Target, an Rrf2 family transcriptional regulator from an Omnitrophica bacterium (possibly one domain of it): MKFIVRDTDYAVRALVYMAKQSLSKNKKVFTVDEVVREEGLPGRFLRKLLQTLAKRGLLVSNKGKKGGFSFLKPPASIKLTDIMEAFQGRVDITNCLLKGRPCPNKKKCILRKTLKNINKLIQRELEKITVVSLLEGR

Starting minibinder, 79 residues: SPSHFLLYEIAGRVIAKALEKNPDKEKVRKIIALLLKLIYEEEGEEDARFFLEYLEKNANEKNKKIAKKAAEAFDKEYQ

The two are predicted to dock like this:
């Protein structure tokens, strides 16, 4: 089960780095090369990920020779679920665990009902996580 | 840097908190067992152990005991 897919994981790591620099050093513009160097991420793929986040209104792309990316939405307001929606969608443990198959006995499948209830609670907890809360280890 | 570490830290915390809302120990045990099985089959033993570690660290005392029992059953079945 991939709770967070690779693209989401890379995007989260990039945004957390950028948020840390923004809050501690008041840095506003970040190049792909800088984030690649500091986080050890694949450069070509990272550029595509940051462009996707810009299309979704979380970042803005700056043009020019010294261009890069800046936060459009404050990092304290960027939810983990916002990033997940860009690259994978919502978590659904019922589909992952059952692989879309119905339980052998739907009428008595207590496990399916329990997984649906837990999935709702998982989604609610994920919606509390922001880029800034990840910096704080929350 | 360990990207899988952040992933299982988040998953462990989120799932531990979600399981606190379910008072039924048997349902909690079954969910933990299913998650471990799925992670093991798709990602491998190391990933399943990381998830379990972070689940246990973040669980309340009731669910820590359940997670430890699930870990023992997991080790017996896959080792």
């Amino acid at each position: 089960m991939k709770f967070i897919v690779r693209d989401t994981d890379y995007a989260v790591r990039a945004l957390v780095y950028m948020a840390k620099q923004s809050l501690s050093k008041n840095k506003k513009v970040f190049t792909v090369d800088e984030v690649v160097r500091e986080e050890g991420l694949p450069g070509r793929f990272l550029r595509k990920l940051l462009q996707t986040l810009a299309k979704r209104g979380l970042l803005v792309s700056n043009k020019g020779k010294k261009g890069g990316f800046s936060f459009l939405k404050p990092p304290a307001s960027i939810k983990l679920t916002d990033i997940m929606e860009a690259f994978q969608g919502r978590v659904d443990i019922t589909n992952c665990l059952l692989k879309g198959r119905p339980c052998p006995n739907k009428k008595k499948c207590i496990l399916r009902k329990t997984l649906k209830n837990i999935n709702k609670l998982i989604q609610r907890e994920l919606e509390k996580i922001t880029v800034v809360s990840l910096l704080e280890g929350r | 840097s360990p990207s899988h570490f952040l992933l299982y830290e988040i998953a462990g915390r989120v799932i531990a908190k979600a399981l606190e809302k379910n008072p039924d120990k048997e349902k909690v045990r079954k969910i933990i067992a299913l998650l471990l099985k799925l992670i093991y089959e798709e990602e491998g033993e190391e990933d399943a152990r990381f998830f379990l570690e972070y689940l246990e660290k973040n669980a309340n005392e009731k669910n820590k005991k359940i997670a430890k029992k699930a870990a023992e059953a997991f080790d017996k079945e896959y080792q």

The site combines the target's N-terminal loop, M1 to I4, with a largely hydrophobic helical surface that includes L80, C96, L97 and residues from T114 to L134. The binder meets it mainly through helices 1 and 2. All structures and binding effects described here are computed predictions, and none is measured. Each design mutates the parent, meaning the best binder so far, which stays in place unless it is beaten.

Problem 1. What does V to L at position 14 do?

Solution. The design is predicted to bind worse. In the parent, V14 of helix 1 nestles among target F3, I122, E125 and L126. The longer leucine may crowd this spot, though the mutant cannot be placed reliably enough to tell.

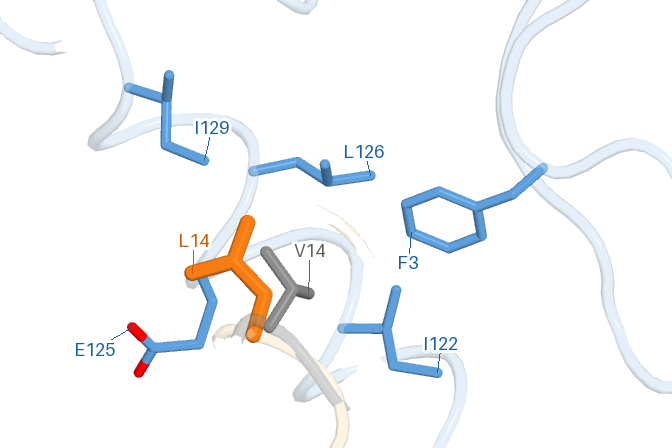
V to L at position 14, overlaid on the parent's pose near target F3, I122, E125 and L126, with the old side chain gray, the new one orange and target residues blue. Each close-up shows one of several predicted models, with close polar atoms joined by dashes; some don't hold up in repeat predictions, and the text doesn't count them.

Problem 2. How does I to Q at position 15 fare?

Solution. The modelled interaction gets weaker, and the pose is uncertain. Binder I15, on helix 1, lies against target I122, a nonpolar neighbor that probably suits a polar amide poorly.

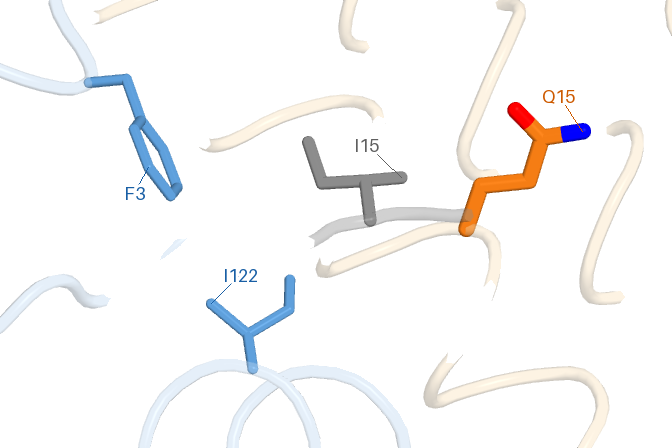
I to Q at position 15, overlaid on the parent's pose beside target F3 and I122.

Problem 3. What follows from K to Y at position 17, L to R at 19, K to R at 21 and L to E at 35?

Solution. The design underperforms in silico, with no dependable pose. The original residues touch target E125, I118, L121 and the M1/L97 pair, respectively. Replacing leucines with charges on a greasy surface may be costly, but no mutation is tested alone.

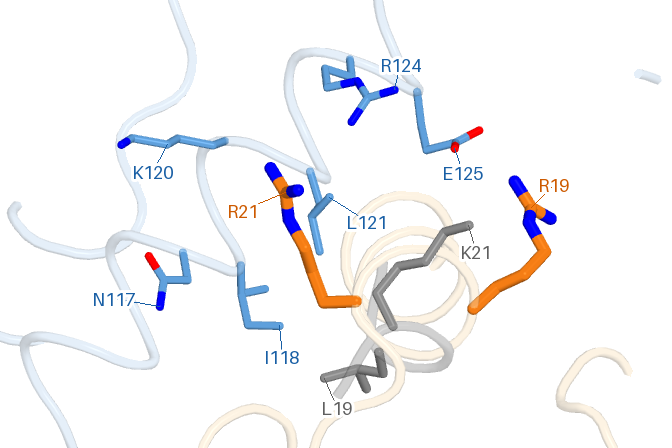
L to R at position 19 and K to R at 21, overlaid on the parent's pose near target I118, L121 and E125.

Problem 4. What about K to M at position 17, L to F at 19, K to E at 21 and L to S at 38?

Solution. This design is expected to be a weaker binder, and its placement is unclear. Serine is probably too short to cover target M1, C96 and L97 as L38 does from helix 2. The helix 1 mutations, which also remove positive charge near target E125, may contribute.

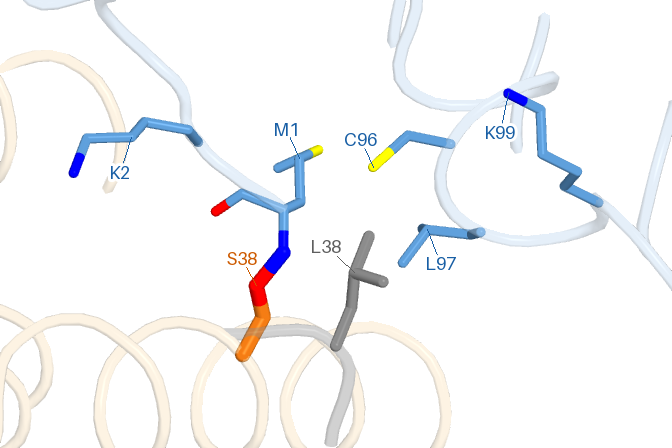
L to S at position 38, near target M1, C96 and L97.

Problem 5. How do S to D at position 3, I to Y at 15, L to F at 34 and I to R at 39 fare together?

Solution. The set is predicted to be deleterious, and no trustworthy pose emerges. Binder S3 is peripheral, but I15, L34 and I39 rest on target I122, L97 and M1, respectively. Added bulk or charge could disturb any of these fits.

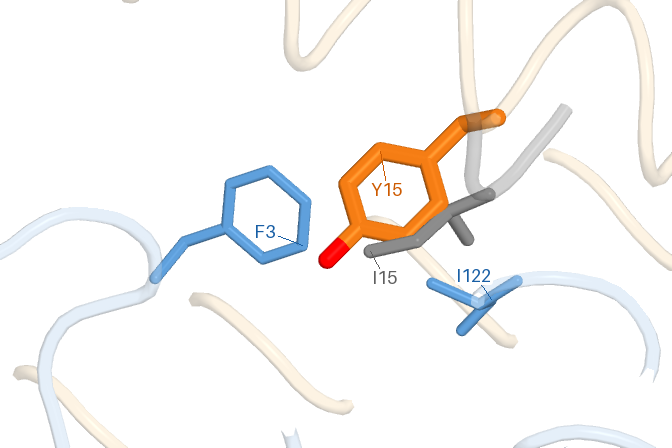
I to Y at position 15, beside target F3 and I122.

Problem 6. What happens with S to E at position 1, R to A at 13 and E to S at 42?

Solution. The design is predicted to bind worse, without a settled pose. The original residues only graze the target: binder S1 at R13, binder R13 at I129 and L134, and binder E42 at M1 and K99. Such light contacts do not explain the result.

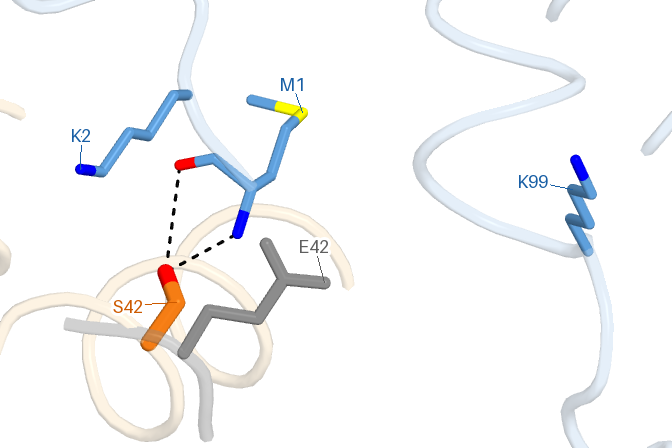
E to S at position 42, near target M1, K2 and K99.

Problem 7. What does L to F at position 35 do?

Solution. It is predicted to be beneficial, and the design becomes the parent. From helix 2, F35 keeps the leucine's contacts with target M1 and L97 and also reaches I93, suggesting that the ring fills spare hydrophobic space. Elsewhere, salt bridges join binder E9 to target R138 and binder E43 to target K2.

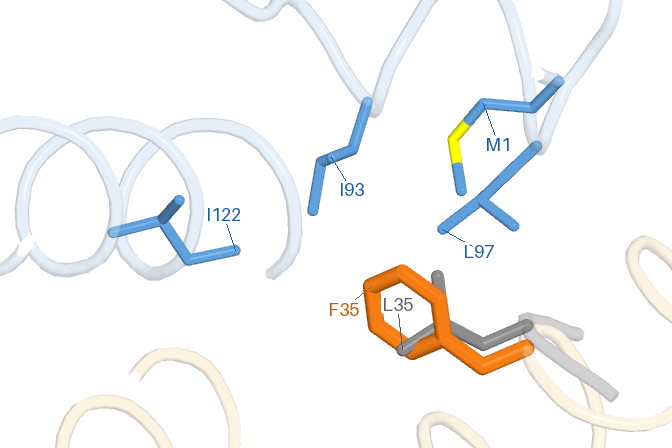
L to F at position 35, among target M1, I93 and L97.

Problem 8. How does L to S at position 7 fare?

Solution. The modelled interaction gets much stronger, and S7 is carried forward. Binder L7, on helix 1, simply leans on target I4. Serine keeps that contact and hydrogen-bonds to the backbone of target F3 and I4, probably satisfying polar groups that leucine cannot. The gain comes despite some lost packing on target I122 and L134.

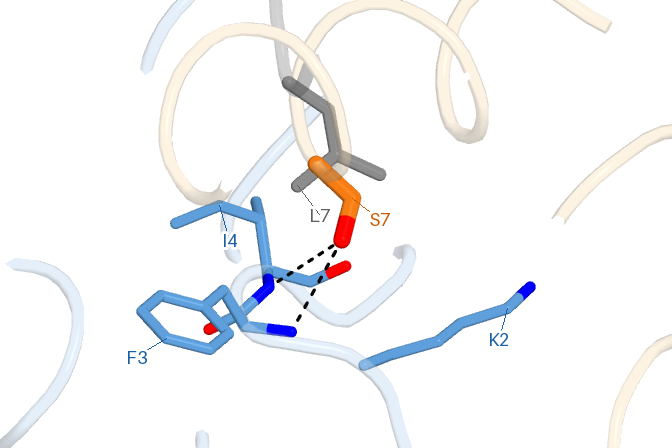
L to S at position 7, beside target K2, F3 and I4.

Problem 9. What follows from P to I at position 2, I to M at 10 and E to P at 43?

Solution. The design is predicted to bind far worse and cannot be positioned reliably. Binder P2 and E43 are marginal contacts here, whereas I10 sits among target I4, L80 and I129. Flexible methionine may fit less snugly, or proline may disrupt the end of helix 2.

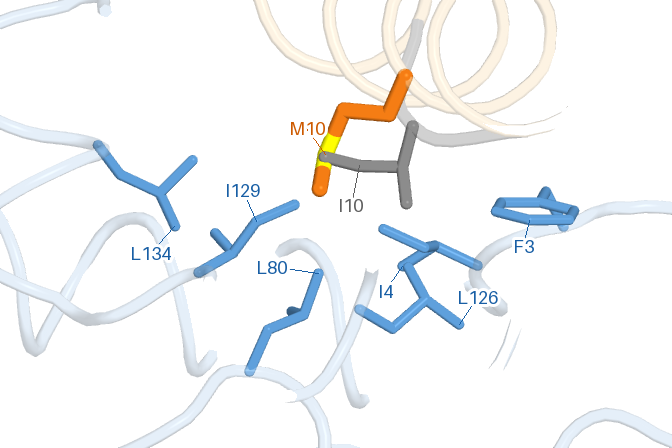
I to M at position 10, near target I4, L80 and I129.

Problem 10. What does F to R at position 35 do?

Solution. The mutant underperforms in silico. Arginine gains a hydrogen bond to the target M1 backbone but gives up the ring's packing on M1 and I93. Hydrophobic contact appears to be worth more here.

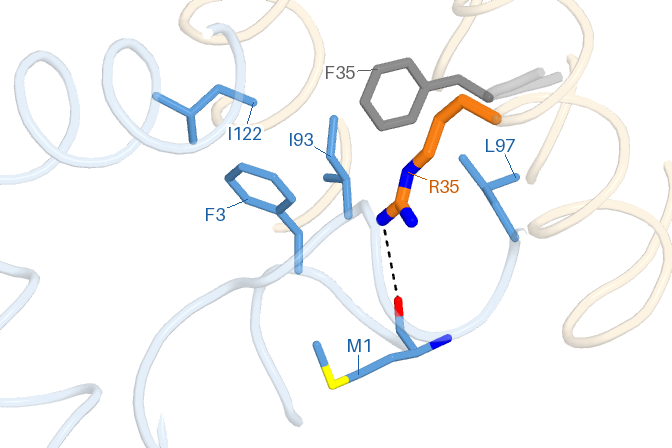
F to R at position 35, near target M1, I93 and L97.

Problem 11. What about S to Y at position 7, L to M at 34 and E to L at 43?

Solution. This design is expected to be a much weaker binder. Binder Y7 still touches target I4, but the backbone hydrogen bonds vanish. Binder M34 adds target L115 to its L111 contact, and L43 only brushes target K2. Given design 8, losing serine is the likeliest cause, though it is not isolated.

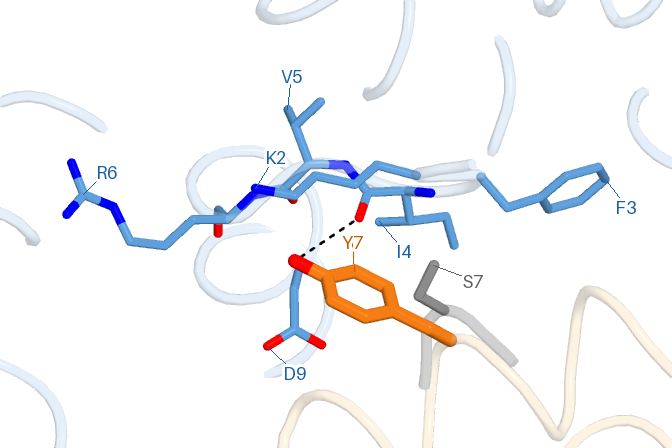
S to Y at position 7, beside target K2, F3 and I4.

Problem 12. How do S to G at position 3, L to Y at 19, L to I at 38 and E to D at 43 fare together?

Solution. The modelled interaction gets much weaker. Binder I38 retains target L97 but loses M1 and C96, G3 stops packing against target D9, and Y19 makes little contact. Binder D43 gains a salt bridge to target K2 and a hydrogen bond to the M1 backbone, apparently too little to compensate.

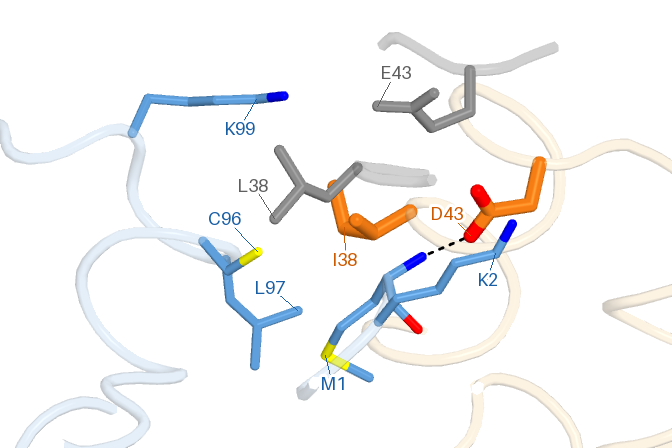
L to I at position 38 and E to D at 43, near target M1, K2, C96 and L97.

Problem 13. What happens with L to F at position 6, A to G at 11, L to K at 38 and E to D at 42?

Solution. The design outperforms the parent in silico and replaces it. Binder F6 keeps target I4, D9 and V12 and adds L134, while G11 loosens contact with target F3. Binder K38 still covers target M1, C96 and L97, presumably with its hydrocarbon stem. Binder D42 keeps a hydrogen bond to the target M1 backbone and trades a K99 salt bridge for packing on M1. Credit belongs to the group.

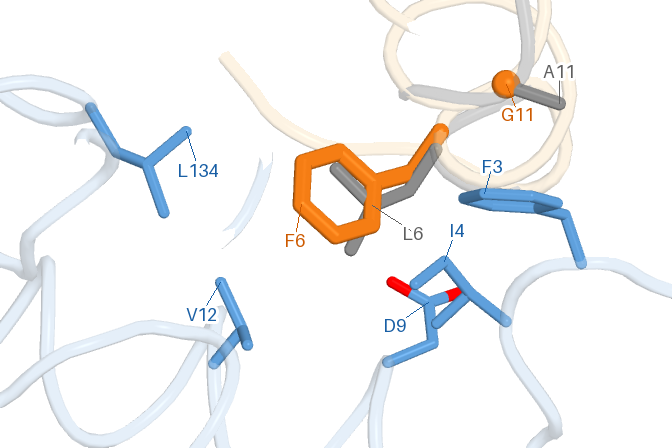
L to F at position 6 and A to G at 11, near target F3, I4, V12 and L134.

Problem 14. What does R to Q at position 49 do?

Solution. It is predicted to be neutral and is not kept. Neither side chain, on binder helix 3, makes lasting contact with the target.

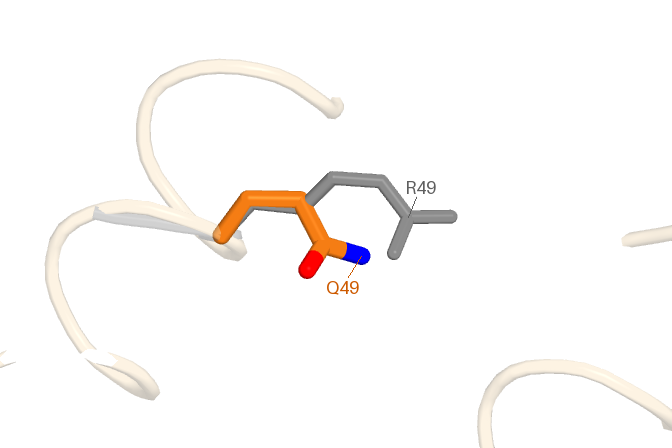
R to Q at position 49, with no target residue close enough to draw.

Problem 15. How does K to L at position 30 fare?

Solution. The modelled interaction is essentially unchanged, so the parent stays. Both residues meet target L111 from helix 2, suggesting that lysine's stem already supplies what leucine offers.

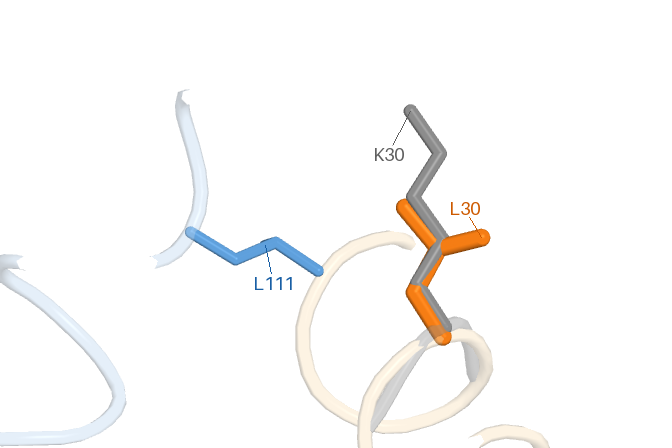
K to L at position 30, beside target L111.

Problem 16. What follows from F to W at position 6, F to Y at 35, K to Y at 38 and D to N at 42?

Solution. The set is predicted to be strongly deleterious. Binder W6 leaves target I4 while gaining R13 and a backbone hydrogen bond to D9. Binder Y35 loses target M1, and N42 disengages, although Y38 keeps its packing and bonds to the M1 backbone. The larger side chains may unsettle the hold on the target's N-terminus.

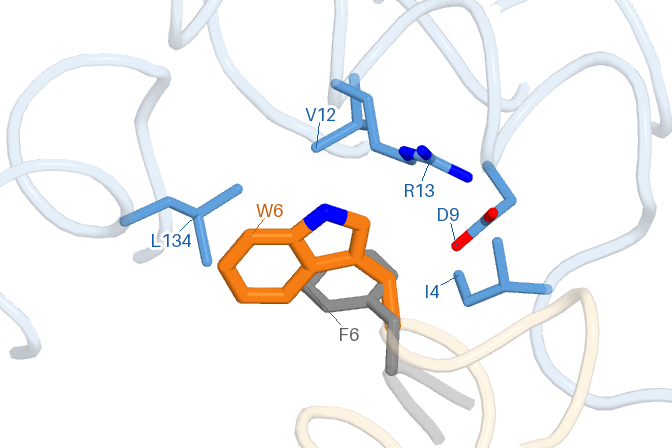
F to W at position 6, among target I4, D9, V12, R13 and L134.

Problem 17. What about I to V at position 15, N to V at 22 and K to L at 27?

Solution. The design is expected to be a stronger binder and becomes the parent. Binder N22, in the loop, and K27, on helix 2, only skim the target, whereas V22 settles on target T114 and I118, and L27 on I110 and L111. Binder V15 shifts from target I122 to F3, and Y8 now touches target F3 and hydrogen-bonds to the M1 backbone. Wider hydrophobic coverage is a plausible reason, but the contributions cannot be separated.

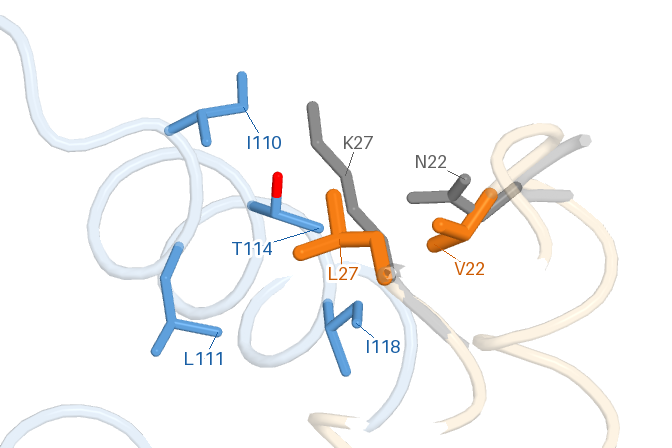
K to L at position 27 and N to V at 22, near target I110, L111, T114 and I118.

Problem 18. How do S to E at position 7, K to A at 38 and E to M at 43 fare together?

Solution. The design is predicted to bind worse. Binder E7 preserves the hydrogen bonds to target F3 and I4, and M43 still touches target K2. Binder A38 gains a main-chain hydrogen bond with target M1 but leaves C96 and L97, while Y8 loses its target contacts. The lost packing may be responsible.

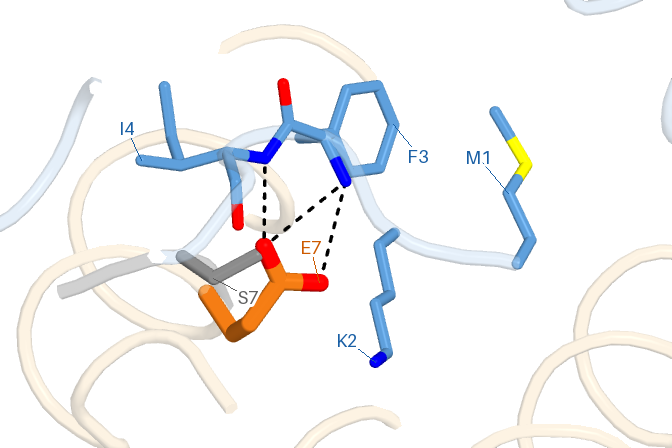
S to E at position 7, beside target M1, K2, F3 and I4.

The best overall is design 17, which has a confidently modelled interface and is predicted to bind far better than the starting binder. Its mutations give it F6, S7, G11, V15, V22, L27, F35, K38 and D42.

Final sequence: SPSHFFSYEIGGRVVAKALEKVPDKELVRKIIALFLKKIYEDEGEEDARFFLEYLEKNANEKNKKIAKKAAEAFDKEYQ

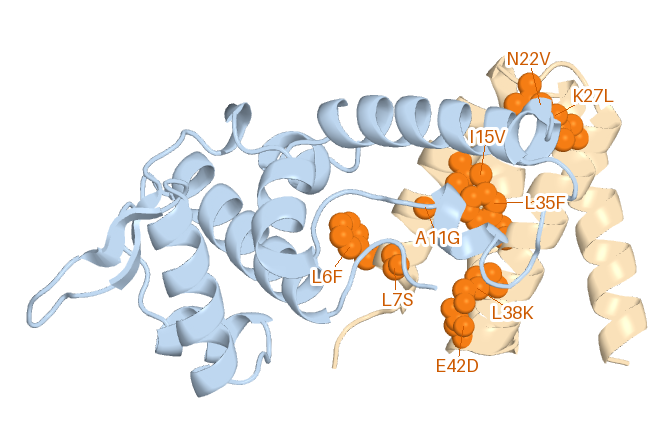
The whole final complex, with the target pale blue, the binder pale orange and side chains that differ from the start as orange spheres.

Against this target, the predictions favor a binder that hydrogen-bonds to the N-terminal backbone and covers the neighboring hydrophobic surface. The clearest preferences, each shown by single mutations, are serine at binder position 7 for the backbone of target F3 and I4, phenylalanine at 35 for target M1, I93 and L97, and compact nonpolar residues at 14 and 15 near target I122 and F3.

With support only from combined mutations, the predictions also favor phenylalanine at binder position 6, isoleucine at 10, aliphatic residues at 22 and 27, an acid at 42, and a side chain at 38 that spans target M1, C96 and L97. Positions 30 and 49 tolerate the swaps tried. The models argue against leucine at 14, glutamine at 15, charge at 35 and bulky hydrophobic residues at 7, and against giving up hydrophobic packing for an extra polar contact.